The binder covers a largely helical surface of a bacterial DUF433 domain-containing protein. Two helical stretches of the target expose leucine and valine side chains among charged ones, and neighbouring loops add a cysteine, a tryptophan and several basic residues. Nothing here has been assayed: the structures and all effects on binding are a model's predictions.

The target sequence is: MERTKVKQRHPLIVKRRDICGGRPTIAGTRIKVSQIVLEYEHLGWTPDEIVRAHPHLTLSQIHAALAYYYDHPEEINEEMRESEELVESLKGEYAKRPTAEAV

The starting design, an 84-residue minibinder, is: QFDEFEAFLKEIQELIDSGDLSDEEQDVFWILYVQQHSAIKEVERAAKAAGRDPKFSSREVREAMKEAEKLMKEQSKFIKALLQ

A model of the two together, with the target as the first chain:
Amino acid sequence: MERTKVKQRHPLIVKRRDICGGRPTIAGTRIKVSQIVLEYEHLGWTPDEIVRAHPHLTLSQIHAALAYYYDHPEEINEEMRESEELVESLKGEYAKRPTAEAV
Amino acid sequence: QFDEFEAFLKEIQELIDSGDLSDEEQDVFWILYVQQHSAIKEVERAAKAAGRDPKFSSREVREAMKEAEKLMKEQSKFIKALLQ
């Protein structure tokens, strides 16, 4: 049973060069698909909990981001890995700097 | 205490939502948010287990609390450095 929606577009997900470096985002927002994936897959949040954390998003937008992820898991997983590497690299740089005075 | 953790997460969320961050800064702050949130969920998991089973010790809850507090302090310093 092959259906045409195997070629289904993701109309709520866009890649704009001026937003998040062209990474997949929810249309009309700066919220990346990878961010929703982290919340859902890694934090274990339900879609309702994710909407609560992002009051300007709808359940439809959350599910659209997850649908994009399940169609493009390698792309999104690589993006998340790159972001984690950036954070670890920056932490290493700050471990070498004089510490700002705590007040 | 959970109130301090929630306030810290709200602070990070507000920075992310401010519209003032570069895309790279948003990536960083979002990763920090997820890391802190995971530490808090571990505290919640340990607390629930302790309440269901007295053998599930308050030491595990205190250890999870210490890790979440340590992470919060480290992330706070890191965020201040990034915004300077």
């Amino acid at each position: 049973m092959e259906r045409t929606k195997v070629k289904q577009r993701h109309p709520l997900i866009v890649k704009r060069r001026d937003i998040c470096g062209g990474r997949p985002t929810i249309a009309g927002t700066r919220i990346k698909v990878s961010q929703i994936v982290l919340e859902y897959e890694h934090l274990g949040w339900t879609p309702d909990e994710i909407v609560r954390a992002h009051p300007h998003l709808t359940l439809s937008q959350i599910h659209a981001a997850l649908a994009y992820y399940y169609d493009h898991p390698e792309e999104i997983n690589e993006e998340m890995r790159e972001s984690e590497e950036l954070v670890e690299s920056l932490k290493g740089e700050y471990a070498k700097r004089p510490t700002a005075e705590a007040v | 205490q959970f109130d301090e953790f929630e306030a810290f997460l709200k602070e990070i969320q507000e920075l992310i939502d401010s519209g003032d961050l570069s895309d790279e800064e948003q990536d960083v702050f979002w990763i920090l948010y997820v890391q802190q949130h995971s530490a808090i969920k571990e505290v919640e998991r340990a607390a629930k287990a302790a309440g269901r089973d007295p053998k599930f010790s308050s030491r595990e809850v205190r250890e999870a609390m210490k890790e979440a507090e340590k992470l919060m302090k480290e992330q706070s310093k890191f965020i201040k450095a990034l915004l300077q």

The binder meets this surface mainly through its second helix, with further contacts from its third. Each mutant is made from the best design so far and compared with it, and every swap refers to a binder position.

The D23N, Y33T, Q35A mutant shows greatly reduced predicted binding. In the starting design, binder D23 forms a salt bridge with target R30 and a hydrogen bond to the backbone of target C20. Binder Y33 grazes target W45, and binder Q35 hydrogen-bonds to target K91. The swaps remove a charge, a ring and an amide together, and the mutant cannot be placed reliably on the target.

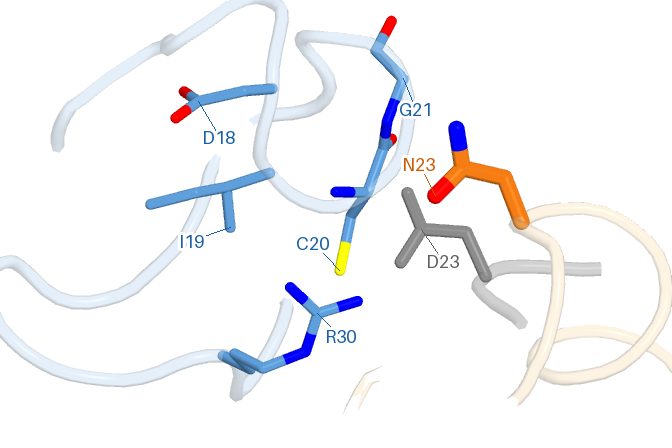
D23N near target C20, G21 and R30, with the old side chain in gray, the new one in orange and target residues in blue. Each close-up shows one of several predicted models, with close polar atoms joined by dashes; the discussion ignores those that don't recur across predictions.

If G51S is made in this binder, predicted binding stays about where it was. The position lies in a loop, where neither glycine nor serine keeps up a contact with the target. The swap is not kept.

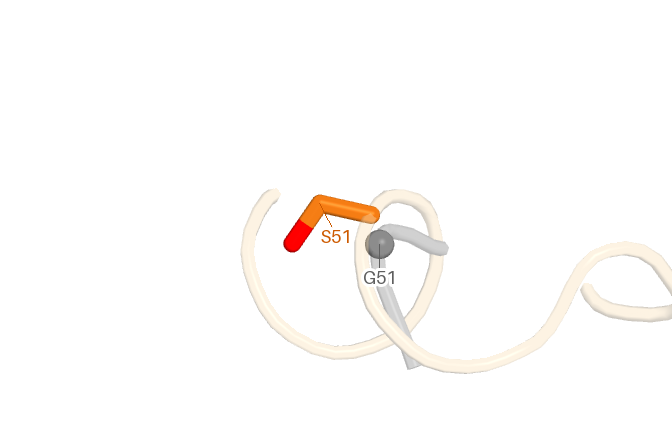
G51S, with the old binder laid onto the new pose and no target residue close enough to draw.

For F5V, computed binding is essentially unchanged. This first-helix position makes no lasting target contact with either side chain, which probably explains why losing the ring matters so little. The starting design is retained.

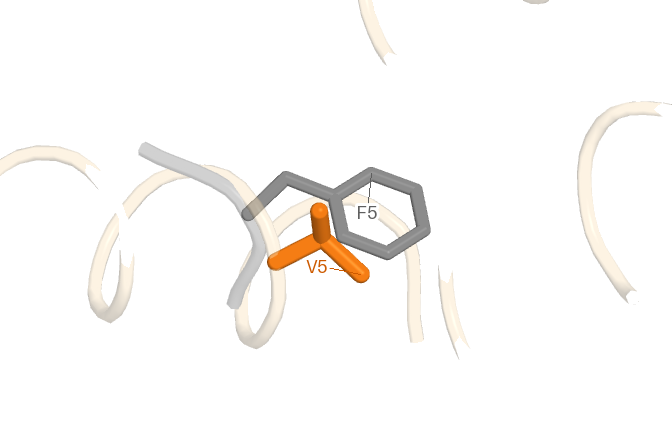
F5V, with the old binder superposed on the new pose and no target residue within drawing range.

With V28Q introduced, predicted affinity falls steeply. Binder V28, on the second helix, rests against target L86 and V87, whereas the mutant has no dependable bound arrangement. Glutamine is longer and polar, and its amide would probably give up water without finding a hydrogen-bond partner on this hydrophobic patch.

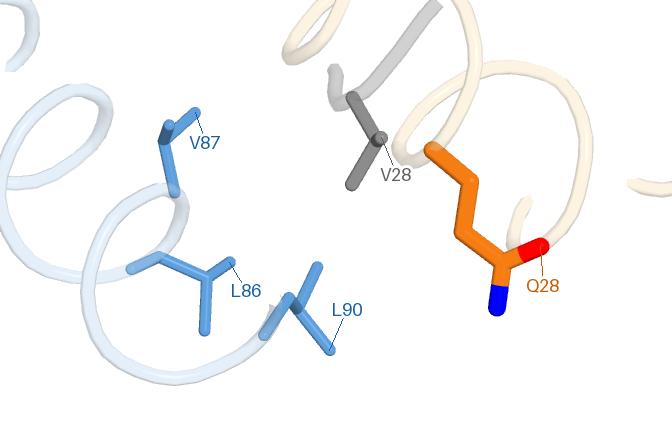
V28Q beside target L86, V87 and L90.

The L21I mutant shows reduced modelled binding. Binder L21 sits in a loop and has no persistent contact with the target, yet the isoleucine version docks only uncertainly. The contacts do not explain this, although branching closer to the backbone might disturb the approach to the second helix.

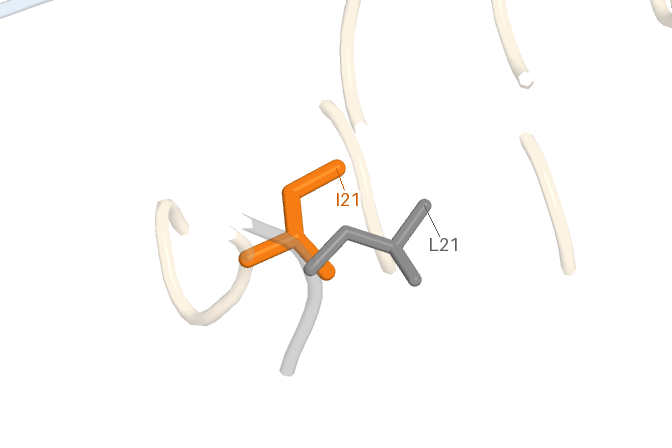
L21I, with no target residue near enough to be shown.

If D27L, Q35I and F78Q are made together, predicted binding drops sharply. Binder D27 had bridged target R23 and K32, binder Q35 had hydrogen-bonded to target K91, and binder F78, on the third helix, had leaned on target L90, K91 and Y94. Two polar contacts now face hydrocarbon replacements while a hydrophobic one turns polar. No convincing complex emerges, and the loss cannot be divided among the swaps.

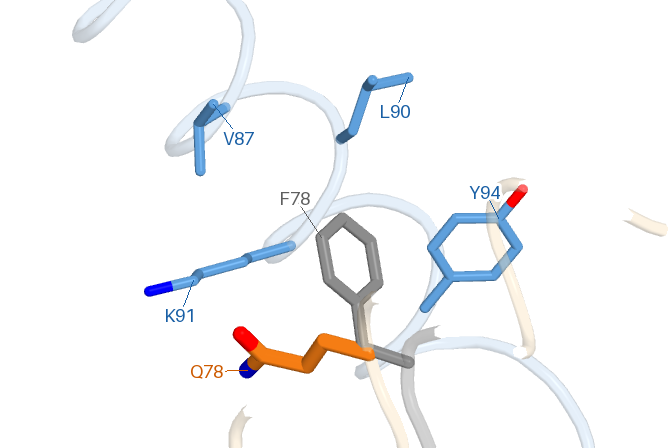
F78Q near target V87, L90, K91 and Y94, with the mutant laid onto the earlier design's pose.

For D27K, I31V and F78N, computed binding goes far down. Lysine at 27 would bring a positive charge up to target R23 and K32. Valine shortens the side chain that lay against target S83, E84 and V87, and asparagine removes the ring at 78. Any of these could contribute, and the mutant's position on the target is unresolved.

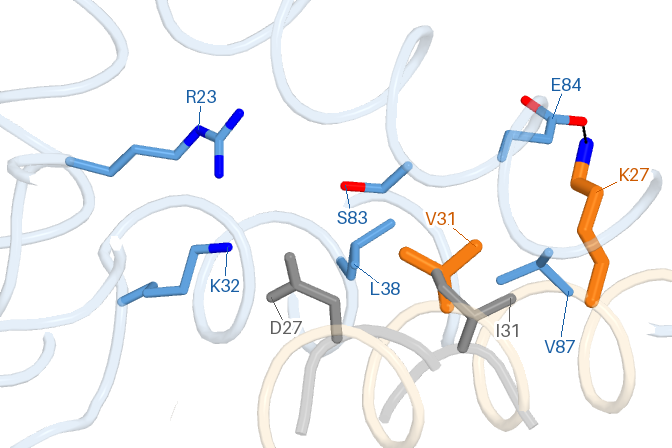
I31V and D27K with target R23, K32, L38, S83, E84 and V87.

With Q35E introduced, predicted affinity rises. The binder's hydrogen bond to target K91 becomes a salt bridge, and binder W30 gains contact with target L38. Glutamate keeps nearly the shape of glutamine, and attraction to the lysine appears to outweigh repulsion from nearby target E88. This mutant becomes the best design so far.

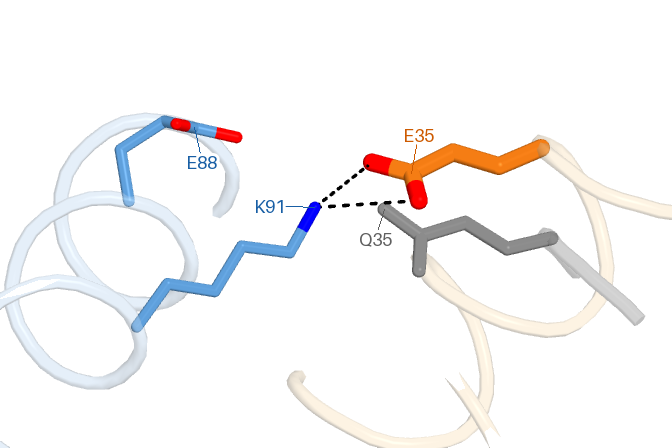
Q35E with target E88 and K91.

The L32A, E35Q, H37F mutant shows much weaker predicted binding. Reverting position 35 gives up the new salt bridge. Binder L32 had only brushed target V87 and K91, while binder H37 had rested on target L43. With no trustworthy model of the complex, the effects of trimming the leucine and replacing the histidine cannot be separated from the lost charge.

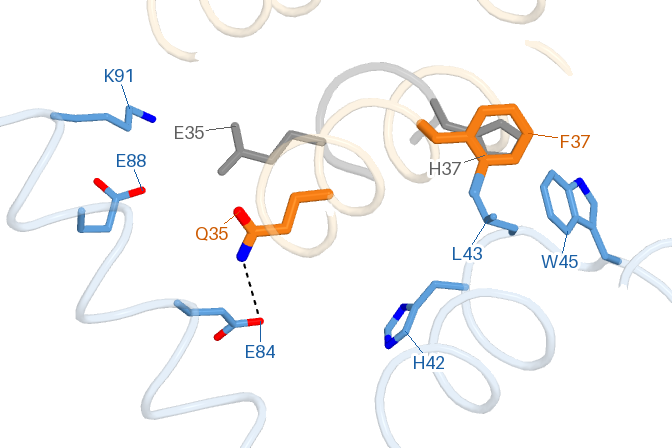
E35Q and H37F with target H42, L43, W45, E84, E88 and K91.

If D23I, L32V and K77V are combined, modelled binding goes down heavily. Isoleucine cannot reproduce the salt bridge from binder D23 to target R30. Binder L32 and K77 had only marginal contacts, the latter with target Y94. All three replacements branch near the backbone, which could also weaken their helices, but the docking is too uncertain to tell.

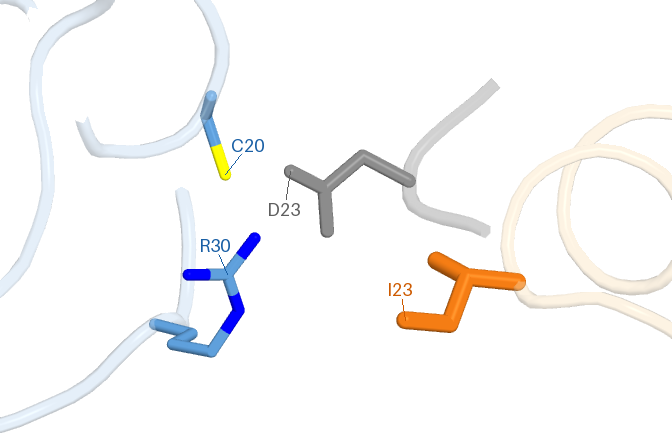
D23I near target C20 and R30, with the mutant superposed on the earlier design's pose.

For Q13T, D27Q and I31L, predicted binding falls a long way. Glutamine at 27 still reaches target K32 and hydrogen-bonds to target S83, but both salt bridges are gone. Leucine at 31 retains target S83 and V87 and adds L38 and E84, while threonine at 13 loses a faint contact with target W45. The missing charge is a plausible cause, for which the added contacts apparently do not compensate.

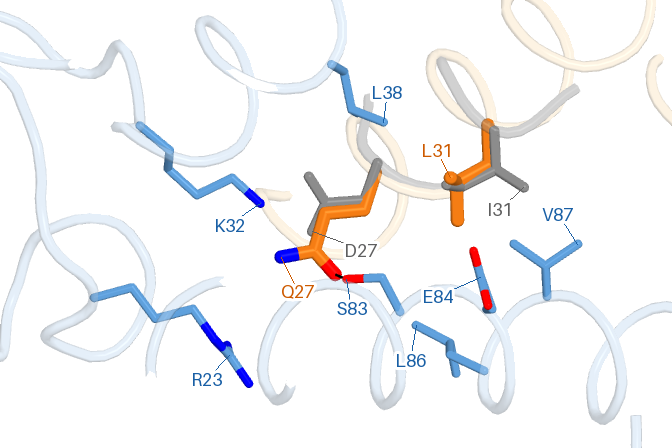
I31L and D27Q among target R23, K32, L38, S83, E84, L86 and V87.

With W30Y, V34I and E35Q introduced, computed affinity falls. Tyrosine keeps the tryptophan's contacts with target Q35 and L38 and adds a hydrogen bond to target E39. Isoleucine at 34 stays on target L43 but trades L38 for H42. Binder Q35 now only skims target E88 and K91, so the lost salt bridge is a likely contributor.

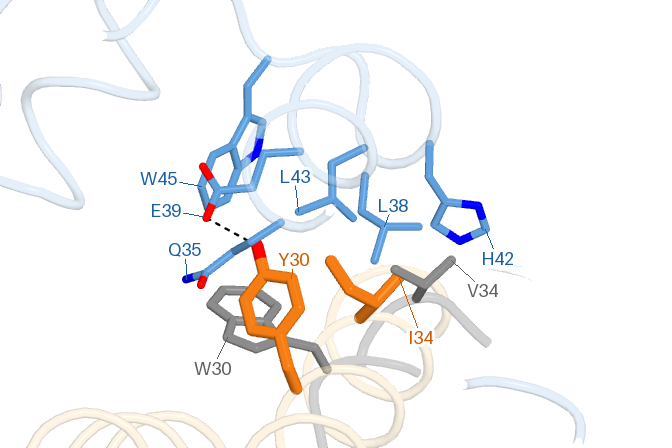
W30Y and V34I with target Q35, L38, E39, H42, L43 and W45.

The W30F, Q75N, F78L mutant shows improved predicted binding. Phenylalanine at 30 covers target Q35, L38 and E39, and asparagine at 75 gives target K91 a hydrogen bond that the glutamine did not supply. Leucine at 78 leaves that lysine but keeps target L90 and Y94, and binder V28 now also reaches target L90. The smaller side chains may let the helices settle more closely, though no single swap can be credited. All three are carried forward.

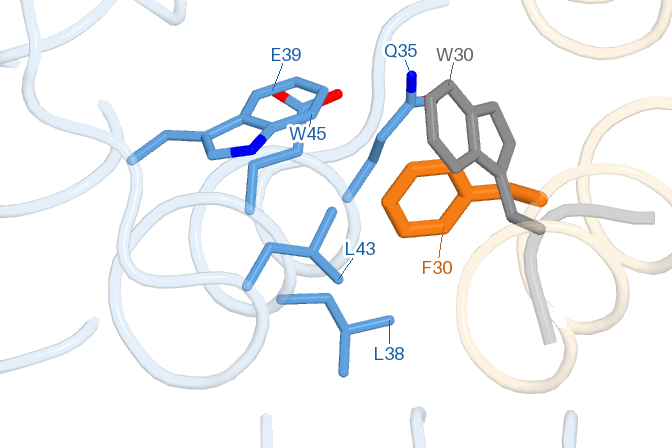
W30F with target Q35, L38, E39, L43 and W45.

If V34I is made alone, predicted binding stays much the same. Valine and isoleucine both lie against target L43, and the extra carbon finds no new partner. The swap is not kept, but its neutrality here suggests that it was not what hurt the earlier mutant with W30Y and E35Q.

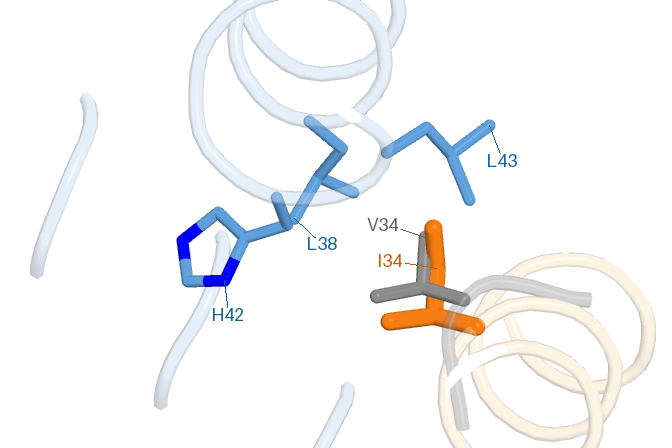
V34I beside target L38, H42 and L43.

For L9I, E24R and V34I together, modelled binding goes up. Isoleucine at 34 now spans target L38, E39 and L43. Arginine at 24 lies along target L86, as the glutamate did, and position 9 stays out of contact. Binder Q13 and K41 gain hydrogen bonds to the backbone of target A53 and L43 respectively, and binder H37 reaches target W45. Meanwhile binder D23 loses its hydrogen bond to target C20, and binder Y33 leaves target L43. Since V34I alone was neutral, the gain seems to need at least one companion swap. This is now the best design so far.

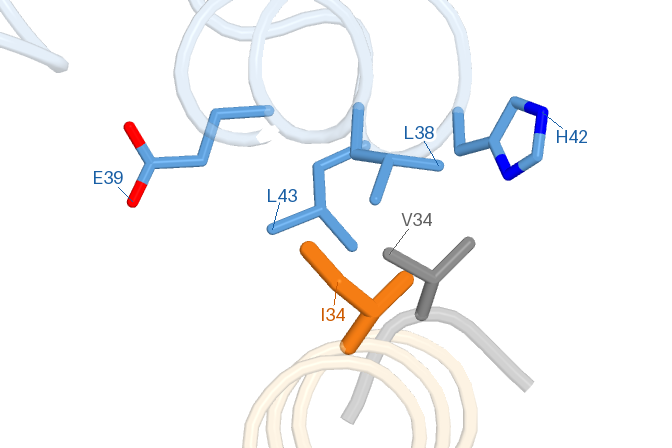
V34I with target L38, E39, H42 and L43.

With D27S, I34L and L78Y introduced, predicted affinity falls severely. Serine offers target K32 a hydrogen bond in place of the two salt bridges. Leucine at 34 exchanges target E39 for H42, and tyrosine at 78 moves from target L90 to K91 and Y94, while binder N75 loses its bond to that lysine. The result again points to the charge at 27, although the bulkier ring may share the blame.

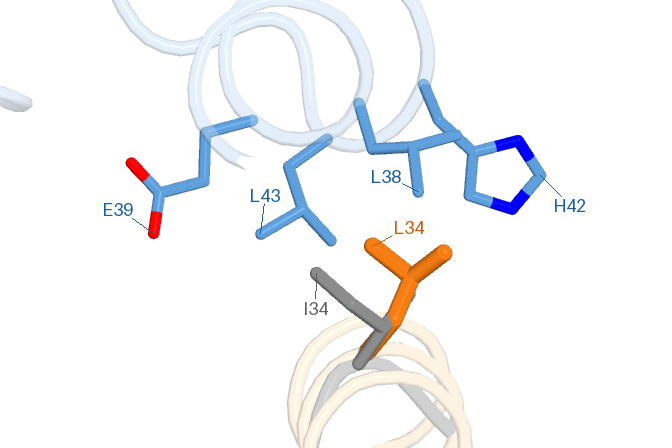
I34L with target L38, E39, H42 and L43.

The D23L, I31G, E35Q mutant shows reduced predicted binding. Leucine stays against target C20 but cannot keep the aspartate's hydrogen bond to the backbone of target G21. Glycine all but vacates target S83 and V87, and glutamine replaces the salt bridge with hydrogen bonds to target E88 and K91. Binder Q13 and F30 find new partners, but D27 loses its bridge to target K32 and V28 leaves target V87, suggesting a shifted interface. These swaps are discarded.

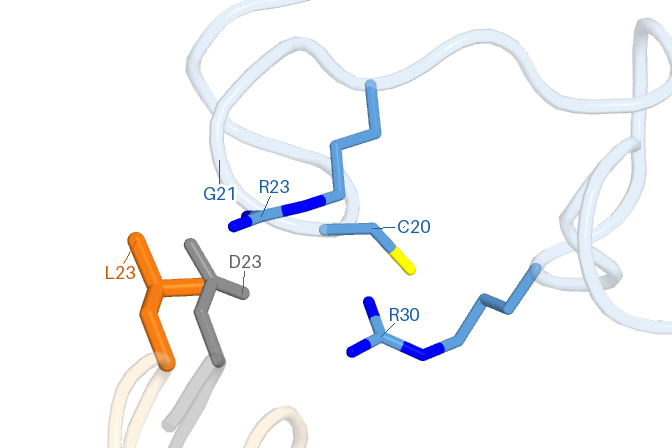
D23L beside target C20, G21, R23 and R30.

The best design overall therefore carries L9I, E24R, W30F, V34I, Q35E, Q75N and F78L. It is predicted to bind far better than the start, through a confidently modelled interface.

Its sequence is: QFDEFEAFIKEIQELIDSGDLSDREQDVFFILYIEQHSAIKEVERAAKAAGRDPKFSSREVREAMKEAEKLMKENSKLIKALLQ

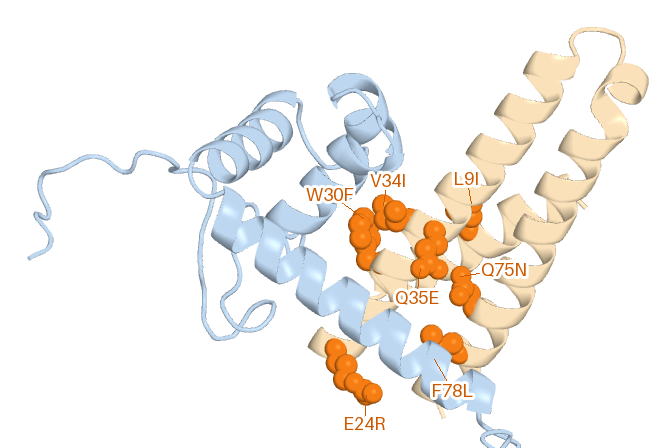
The final complex, with the target in pale blue, the binder in pale orange and side chains that differ from the start as orange spheres.

For this target, the predictions favor a hydrophobic face on the binder's second helix, accompanied by well-placed acidic residues. Binder V28 and I31 cover the target's S83 to L90 stretch, supported by binder L78 and L82 on target L90. On the other side, binder F30, I34 and H37 cover target L38, E39, L43 and W45, with either valine or isoleucine tolerated at 34. Glutamate at 35 pairs with target K91 and is the only swap that improves predicted binding on its own, while binder N75 adds a hydrogen bond to the same lysine. Aspartate at 27 suits target R23 and K32, and aspartate at 23 suits the loop around target C20. Every mutant replacing either aspartate fares worse, though always alongside other swaps.

The predictions argue against a polar side chain such as glutamine at 28 and against isoleucine at loop position 21. Less directly, they discourage removing these acidic groups, shrinking position 31, or putting a polar side chain at 78. The swaps tried at 5 and 51, away from the interface, make little predicted difference.